# Editing a minibinder against a bacterial DUF6036 protein

The target is a DUF6036 domain-containing protein from bacteria.

Target sequence: MKLDKDFQDLLSVFNAHNVRYLVVGGMAFSFHAEPRGTKDADVWIEASRENGRAVYQALAEYGAPIAGIDPDEFLDGKTFFQFGVAPNRVDIMQAIEAVEFSEAWPRRQEGRSADGVSFHVISKEDLIVNKSAVGRLQDLADVERLRDFDD

Its binding site combines an exposed strand with neighbouring loops and helices. The binder is a 64-residue miniprotein.

Starting binder sequence: MLEELIEEAEKLIEELSKKKEFKKPGIPYPVGAYEDEDGNTYTVSVQWSKKLKEFQLTIKKKLK

Predicted structure:
């Protein structure tokens, strides 16, 4: 799976800091179904003290634009961050619809980029649950496509 | 509107990019805030990214 270089660098730093995260959204769709030319990177993090601190430290080491952000905002379960300028944006989320991180984490899939970077991906089943609950036309179309790749 | 704040942020990036003295990390330049109809708040700022060597938007969305 081909990933943007800067996103691969971010994932590498998250991995080095043992961050608990799941790639979701369009990139997770591309992982489970078929390539789709999305540049949006949606990353769902565990909202816990230990993990939130690891995320903050990893983002600081990576050089993300986080000055002025309270590290405790990465563990409150309520704050979403988006970094970057189109077309290379990264969304850091602490919650998604209909799925709990504690349940999704043990079901995670492992991806590997074309350049050899490993990453954690939401399971196909959890992605279906999430998109079904969001319920926008594109999300429901994605659900139908995801089911075509289940066997 | 959030889109108007993003447009303002892009203009600010253009201005800040003209001078080397602004190209350093650790300095957030606030642009504004917006509250959507569900009560969620968005805060938009601009900062230099040392990693990418460019100014970038930081958007914070806080659920109600």
């Amino acid at each position: 799976m081909k990933l943007d270089k800067d996103f691969q660098d971010l994932l590498s730093v998250f991995n080095a800091h043992n961050v608990r995260y799941l790639v979701v959204g369009g990139m997770a769709f591309s992982f489970h179904a078929e390539p789709r030319g999305t540049k949006d990177a949606d990353v769902w993090i565990e909202a816990s003290r230990e993990n939130g601190r690891a995320v903050y430290q990893a983002l600081a080491e990576y050089g993300a634009p986080i000055a002025g952000i309270d590290p405790d905002e990465f563990l409150d379960g309520k704050t979403f961050f988006q970094f970057g300028v189109a077309p290379n944006r990264v969304d850091i989320m602490q919650a998604i619809e209909a799925v709990e991180f504690s349940e999704a984490w043990p079901r995670r899939q492992e991806g590997r980029s074309a350049d050899g970077v490993s990453f954690h991906v939401i399971s196909k089943e959890d992605l279906i649950v999430n998109k079904s609950a969001v319920g926008r036309l594109q999300d429901l179309a994605d659900v139908e496509r995801l089911r075509d790749f289940d066997d | 509107m959030l889109e108007e704040l993003i447009e303002e942020a892009e203009k600010l990036i253009e201005e800040l990019s003209k001078k080397k003295e602004f190209k350093k990390p650790g300095i957030p330049y606030p642009v504004g805030a917006y509250e959507d109809e569900d009560g969620n708040t968005y805060t938009v700022s601009v900062q230099w990214s040392k990693k990418l060597k460019e100014f970038q938007l930081t958007i914070k969305k806080k659920l109600k």

At the start, the binder's third strand and the loop after it pair with the target backbone at Lys78, Phe80, Gln82 and Gly84. Its second strand lies against the target loop running from Gly63 to Ala67.

All structures and outcomes here are computed predictions, unverified by measurement. Each mutant is made from, and compared with, the parent sequence, meaning the best design so far. Edits always refer to binder residues.

## 1. Gln47Glu+Gln56Leu

What does Gln47Glu+Gln56Leu do to predicted binding?

It impairs it severely. In the parent sequence, binder Gln47 hydrogen-bonds to the backbone of target Pro65, Ile66 and Ala67, while binder Gln56 rests against target Gly84 and Val85. The mutant cannot be placed reliably on the target, so its contacts are unknown. Glutamate lacks glutamine's hydrogen-bond donor, which could matter opposite backbone carbonyls, but either edit may be responsible. Neither is kept.

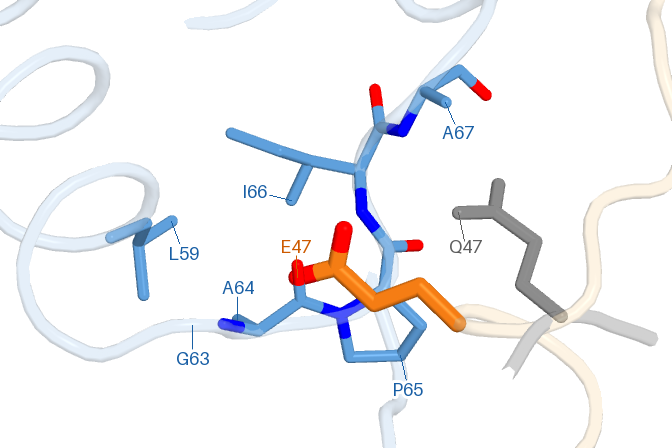
Gln47Glu overlaid on the parent's pose near target Pro65, Ile66 and Ala67, with the old side chain gray, the new one orange and target residues blue. In every panel, a dashed line is a polar contact in that particular model; the text goes by what most predictions agree on, which may be fewer bonds.

## 2. Lys51Val+Lys62Ile+Leu63Phe

How does Lys51Val+Lys62Ile+Leu63Phe alter the modelled interaction?

It leaves it essentially unaltered, and the parent sequence stays. The two binder lysines give up salt bridges to target Asp9 and Asp76. Val51 still touches target Tyr62 and Gly63, Ile62 meets target Lys78, and Phe63 retains the backbone bond to target Lys78 and the contact with Phe80. Either those salt bridges contribute little or the new packing offsets their loss.

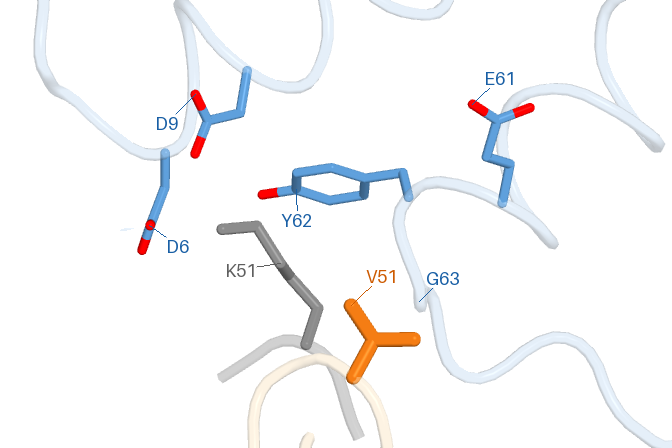
Lys51Val beside target Asp9, Tyr62 and Gly63.

## 3. Gln47Met+Leu57Asn+Lys62Arg

Is the binder predicted to bind better with Gln47Met+Leu57Asn+Lys62Arg?

No, far worse. Met47 lies against target Pro65, Ile66 and Ala67 but makes none of glutamine's hydrogen bonds. Asn57, a residue that generally suits strands poorly, loses the backbone pairing with target Gly84. Arg62 keeps the salt bridge to target Asp76 and adds a hydrogen bond to Thr79, so the first two edits are the likelier causes. All three are dropped.

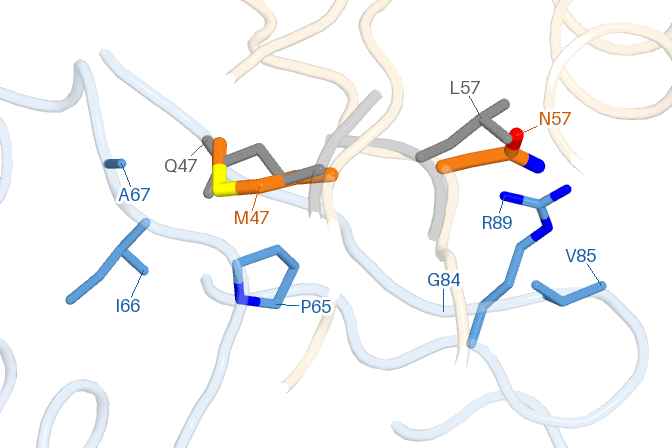
Gln47Met and Leu57Asn with target Pro65, Ile66, Ala67 and Gly84.

## 4. Leu57Met

What is the expected effect of Leu57Met on binding?

It improves it, and this mutant becomes the parent sequence. Met57 makes the same backbone bond to target Gly84 as leucine did. Elsewhere, binder Gln56 gains contact with target Pro65, and binder Lys51 loses contact with target Gly63. These small shifts do not clearly explain the gain.

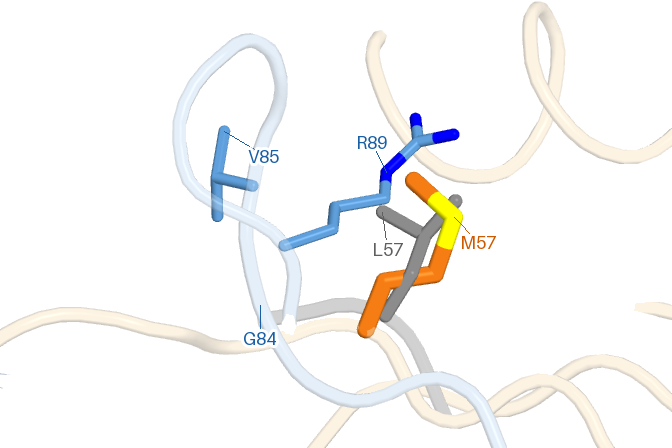
Leu57Met near target Gly84, Val85 and Arg89.

## 5. Lys60Ile+Leu63Arg

How does the predicted interaction respond to Lys60Ile+Leu63Arg?

It is greatly diminished, and the pair is discarded. Binder Lys60 forms a salt bridge with target Glu73 and lies against Thr79 and Phe81, whereas Ile60 touches only target Ile69. Arg63 preserves the backbone bond to target Lys78 but loses leucine's packing against Lys78 and Phe80. Both positions lose contacts, so this mutant alone cannot apportion the cost.

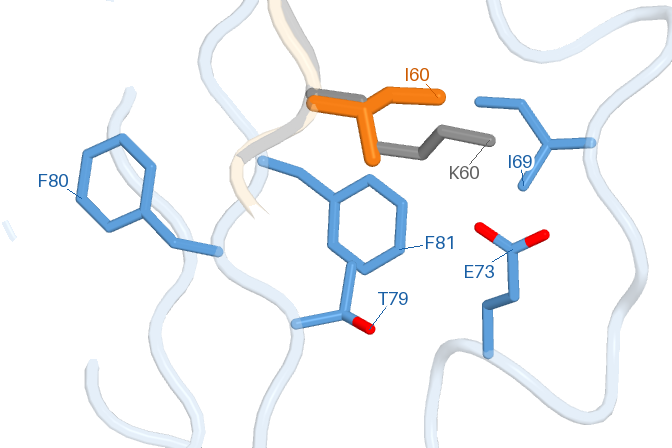
Lys60Ile among target Ile69, Glu73, Thr79 and Phe81.

## 6. Gln47Lys

Does Gln47Lys give better computed binding?

No, much worse, so glutamine stays. Lys47 still rests against target Pro65 and Ala67 and bonds to the Ala67 backbone, but the hydrogen bond to Pro65 disappears. New contacts from binder Lys50 and Lys51 to target Gly63 do not compensate. Glutamine's neutral amide can both donate and accept hydrogen bonds, which probably suits this exposed backbone better than a charged group that only donates.

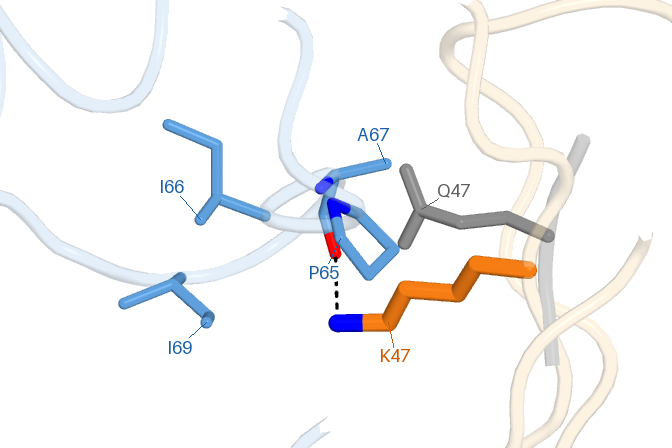
Gln47Lys beside target Pro65, Ile66, Ala67 and Ile69.

## 7. Lys60Ile

What does Lys60Ile alone do to modelled binding?

It impairs it, and the edit is not kept. Ile60 touches target Ile69 and Phe81 but loses the Glu73 salt bridge and the Thr79 contact. Hydrophobic packing apparently cannot replace a long, positive side chain here. The loss is smaller than in mutant 5, which has the same parent sequence, suggesting that Leu63Arg adds a cost of its own there.

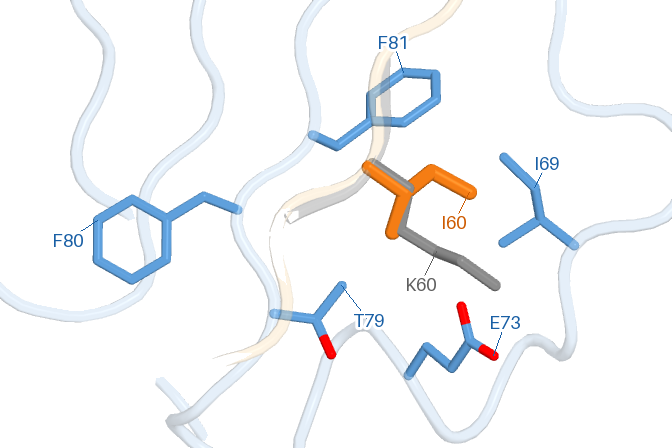
Lys60Ile with target Ile69, Glu73, Thr79, Phe80 and Phe81.

## 8. Pro28Ser+Gln47Gly+Phe55Trp

How does Pro28Ser+Gln47Gly+Phe55Trp change the computed interaction?

It weakens it sharply, leaving the parent sequence in place. With no side chain, Gly47 loses the hydrogen bonds to target Pro65 and Ala67. Ser28 only grazes target Ala67, where proline sits against it, and Trp55 is as marginal to target Val85 as phenylalanine. Losing binder Gln47 is a plausible cause, given mutant 6, though it is not isolated here.

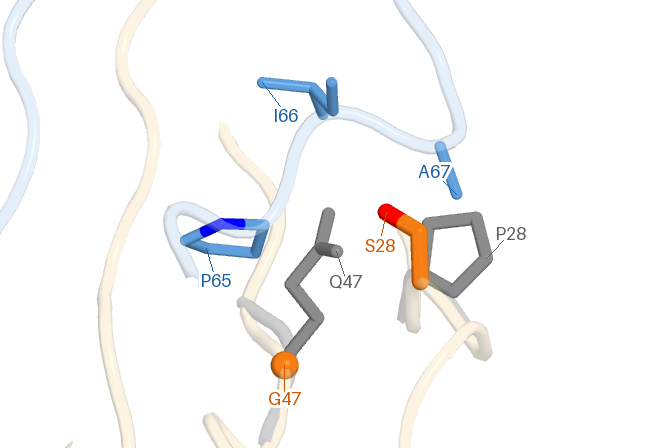
Gln47Gly and Pro28Ser near target Pro65, Ile66 and Ala67.

## 9. Pro28Val+Ile59Val

Is the binder expected to bind better with Pro28Val+Ile59Val?

Yes, better, and both edits join the parent sequence. Val28 preserves the contact with target Ala67. Val59 keeps the backbone bond to target Gln82 while giving up isoleucine's packing there. Binder Met57 now reaches target Arg89, and binder Lys51 and Leu52 meet target Gly63, although some packing against target Tyr62 and Glu73 is lost. The interface may settle more favorably, but neither edit can be credited alone.

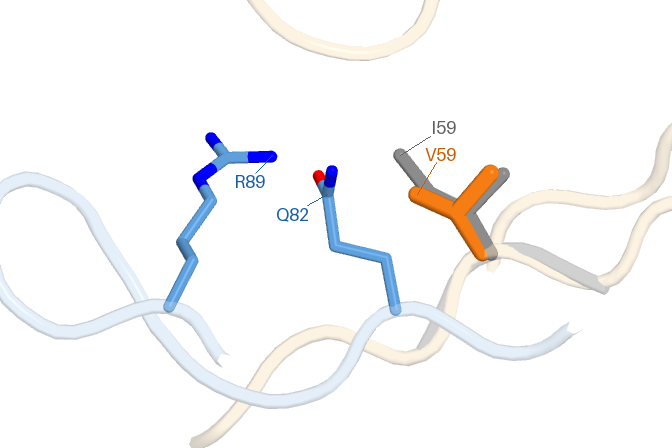
Ile59Val beside target Gln82 and Arg89.

## 10. Lys64Leu

What effect does Lys64Leu have on predicted binding?

Essentially none, so lysine remains. The binder's terminal residue only brushes target Lys78, whether it is charged or hydrophobic. It probably lies too far toward the edge of the site for this swap to matter.

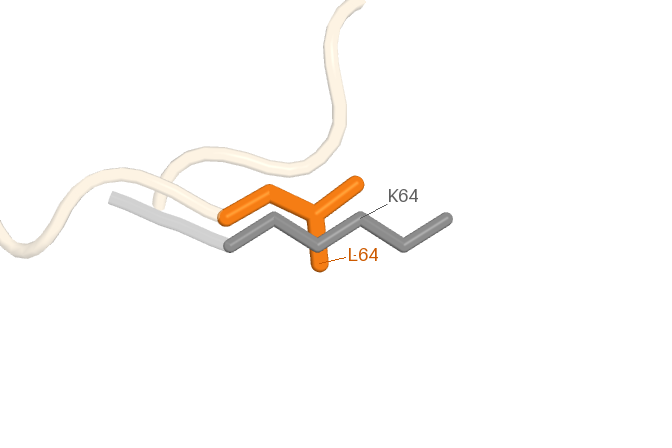
Lys64Leu, with no target residue close enough to be drawn.

## 11. Lys60Arg

How does Lys60Arg alter the modelled interaction?

It leaves it about the same, and the edit is not adopted. Arg60 reproduces lysine's salt bridge to target Glu73 and its packing against Thr79 and Phe81, so either long, positive side chain seems to serve. Binder Met57 loses target Arg89 and binder Lys62 loses its salt bridge to target Asp76, with no evident net cost.

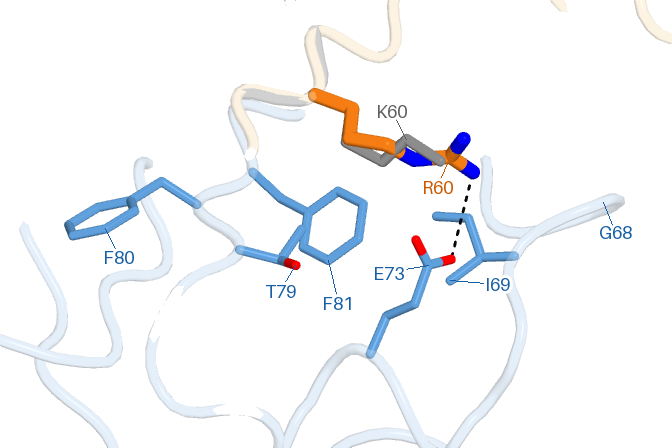
Lys60Arg among target Glu73, Thr79 and Phe81.

## 12. Ser49Thr+Gln56Met+Lys60His

Does Ser49Thr+Gln56Met+Lys60His give better predicted binding?

No, far worse, and none of the edits is retained. Thr49 exchanges serine's hydrogen bond to target Gly63 for contact with Pro65. Met56 lies against target Pro65 and Gly84 but lacks glutamine's hydrogen bond to the Gly84 backbone. His60 keeps only target Phe81, losing Glu73 and Thr79. That loss echoes mutant 7, although all three edits remove polar contacts and may share the cost.

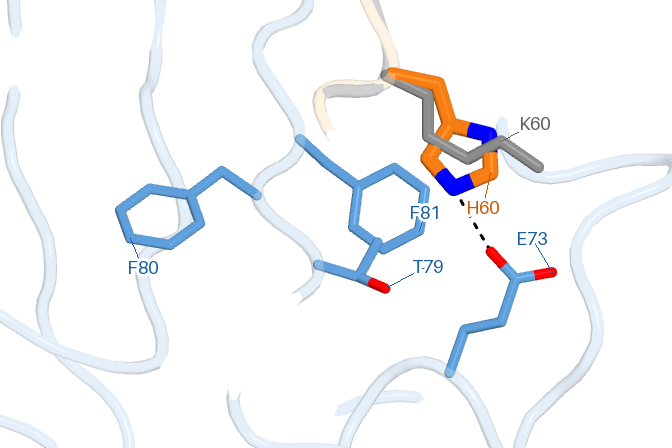
Lys60His near target Glu73, Thr79 and Phe81.

## 13. Lys51Gln

What does Lys51Gln do to computed binding?

It has no appreciable effect, and the parent sequence stands. Like lysine, Gln51 touches target Gly63, and it adds contact with target Tyr62 and a hydrogen bond to the Ala60 backbone. Meanwhile, binder Leu52 loses target Gly63. Together with mutant 2, this suggests a tolerant position where extra contacts need not bring a gain.

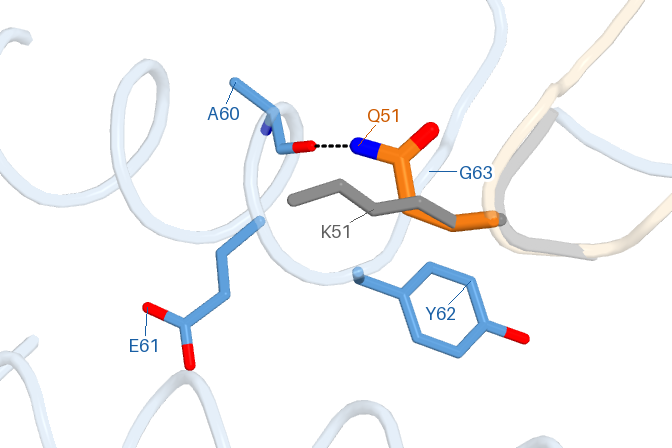
Lys51Gln beside target Ala60, Glu61, Tyr62 and Gly63.

## 14. Tyr34Met+Ser49Val+Leu52Lys

How does Tyr34Met+Ser49Val+Leu52Lys change the predicted interaction?

It enhances it, and all three edits are carried forward. Where binder Leu52 simply rests against target Tyr62 and Gly63, Lys52 hydrogen-bonds to their backbones and forms a salt bridge with target Asp6. Val49 trades serine's hydrogen bond for packing against target Gly63 and Pro65, a surface suited to a small nonpolar group. Binder position 34 has no lasting target contact before or after. The new contacts make positions 49 and 52 the likelier contributors, but this mutant does not separate them.

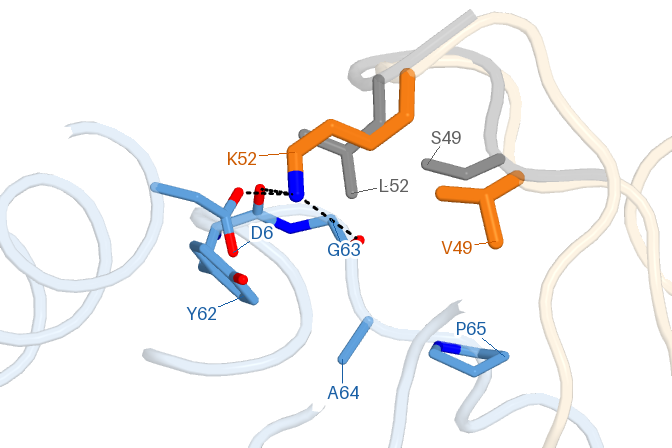
Leu52Lys and Ser49Val with target Asp6, Tyr62, Gly63 and Pro65.

## 15. Lys52Asn+Glu54Asp

Is modelled binding better with Lys52Asn+Glu54Asp?

No, worse, so both edits are dropped. The shorter, neutral Asn52 loses the salt bridge to target Asp6 and the hydrogen bonds to Tyr62 and Gly63. Binder Glu54 scarcely reaches target Val85, and Asp54 makes no persistent contact. The loss most likely reflects removal of the lysine, though an effect from position 54 cannot be excluded.

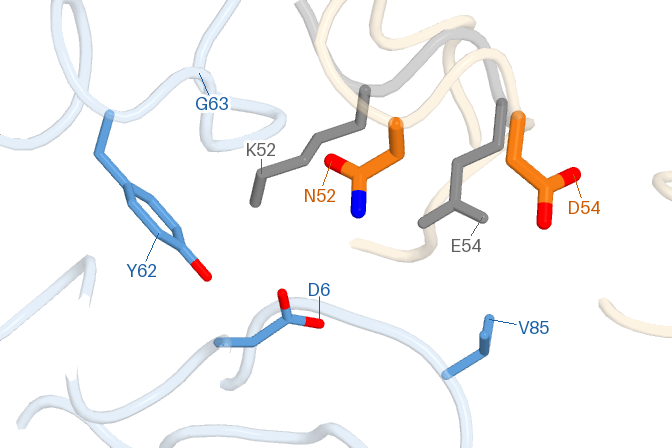
Lys52Asn and Glu54Asp with target Asp6, Tyr62, Gly63 and Val85.

## 16. Lys60Tyr

What is Lys60Tyr expected to do to binding?

It impairs it greatly, and lysine stays. Tyr60 touches target Phe81 but loses the Glu73 salt bridge and the Thr79 contact. Binder Lys62 picks up a salt bridge to target Glu73 without rescuing the mutant, while binder Val49 and Lys51 lose packing at the other end of the site. The bulky ring may therefore shift the binder as well as remove a well-placed charge.

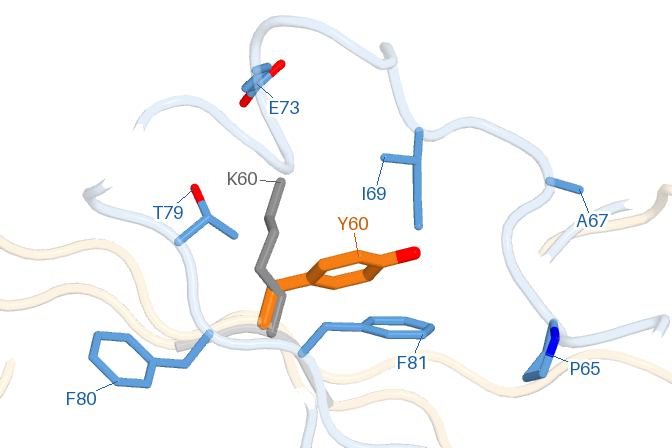
Lys60Tyr among target Ile69, Glu73, Thr79 and Phe81.

## What the predictions favor

The best design is mutant 14, which carries Pro28Val+Tyr34Met+Ser49Val+Leu52Lys+Leu57Met+Ile59Val. It is predicted to bind far better than the starting design, and its interface is modelled with confidence.

Final binder sequence: MLEELIEEAEKLIEELSKKKEFKKPGIVYPVGAMEDEDGNTYTVSVQWVKKKKEFQMTVKKKLK

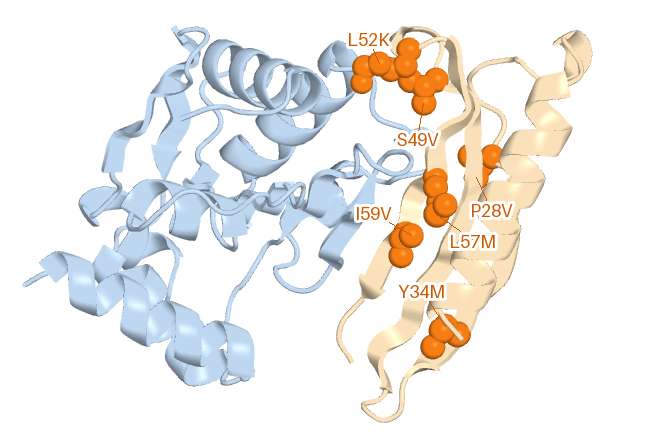
The whole final complex, with the target pale blue, the binder pale orange and side chains that differ from the start as orange spheres.

The predictions favor a binder whose positions 57, 59, 61 and 63 pair backbone to backbone with target Gly84, Gln82, Phe80 and Lys78. Along this stretch, methionine is preferred to leucine at 57, valine fits at 59, and a hydrophobic residue at 63 covers target Phe80.

Two binder side chains have the clearest support: glutamine at 47, bonding to the backbone of target Pro65 and Ala67, and lysine or arginine at 60, reaching target Glu73 across Thr79 and Phe81. Lysine at 52, facing target Asp6, and valines at 28 and 49 also appear suitable, though that evidence comes from combined edits. Binder positions 51 and 64 tolerate the replacements tried.

The predictions argue against replacing binder Gln47, or putting isoleucine, histidine or tyrosine at 60. Less certainly, they also disfavor asparagine at 52 or 57 and arginine at 63.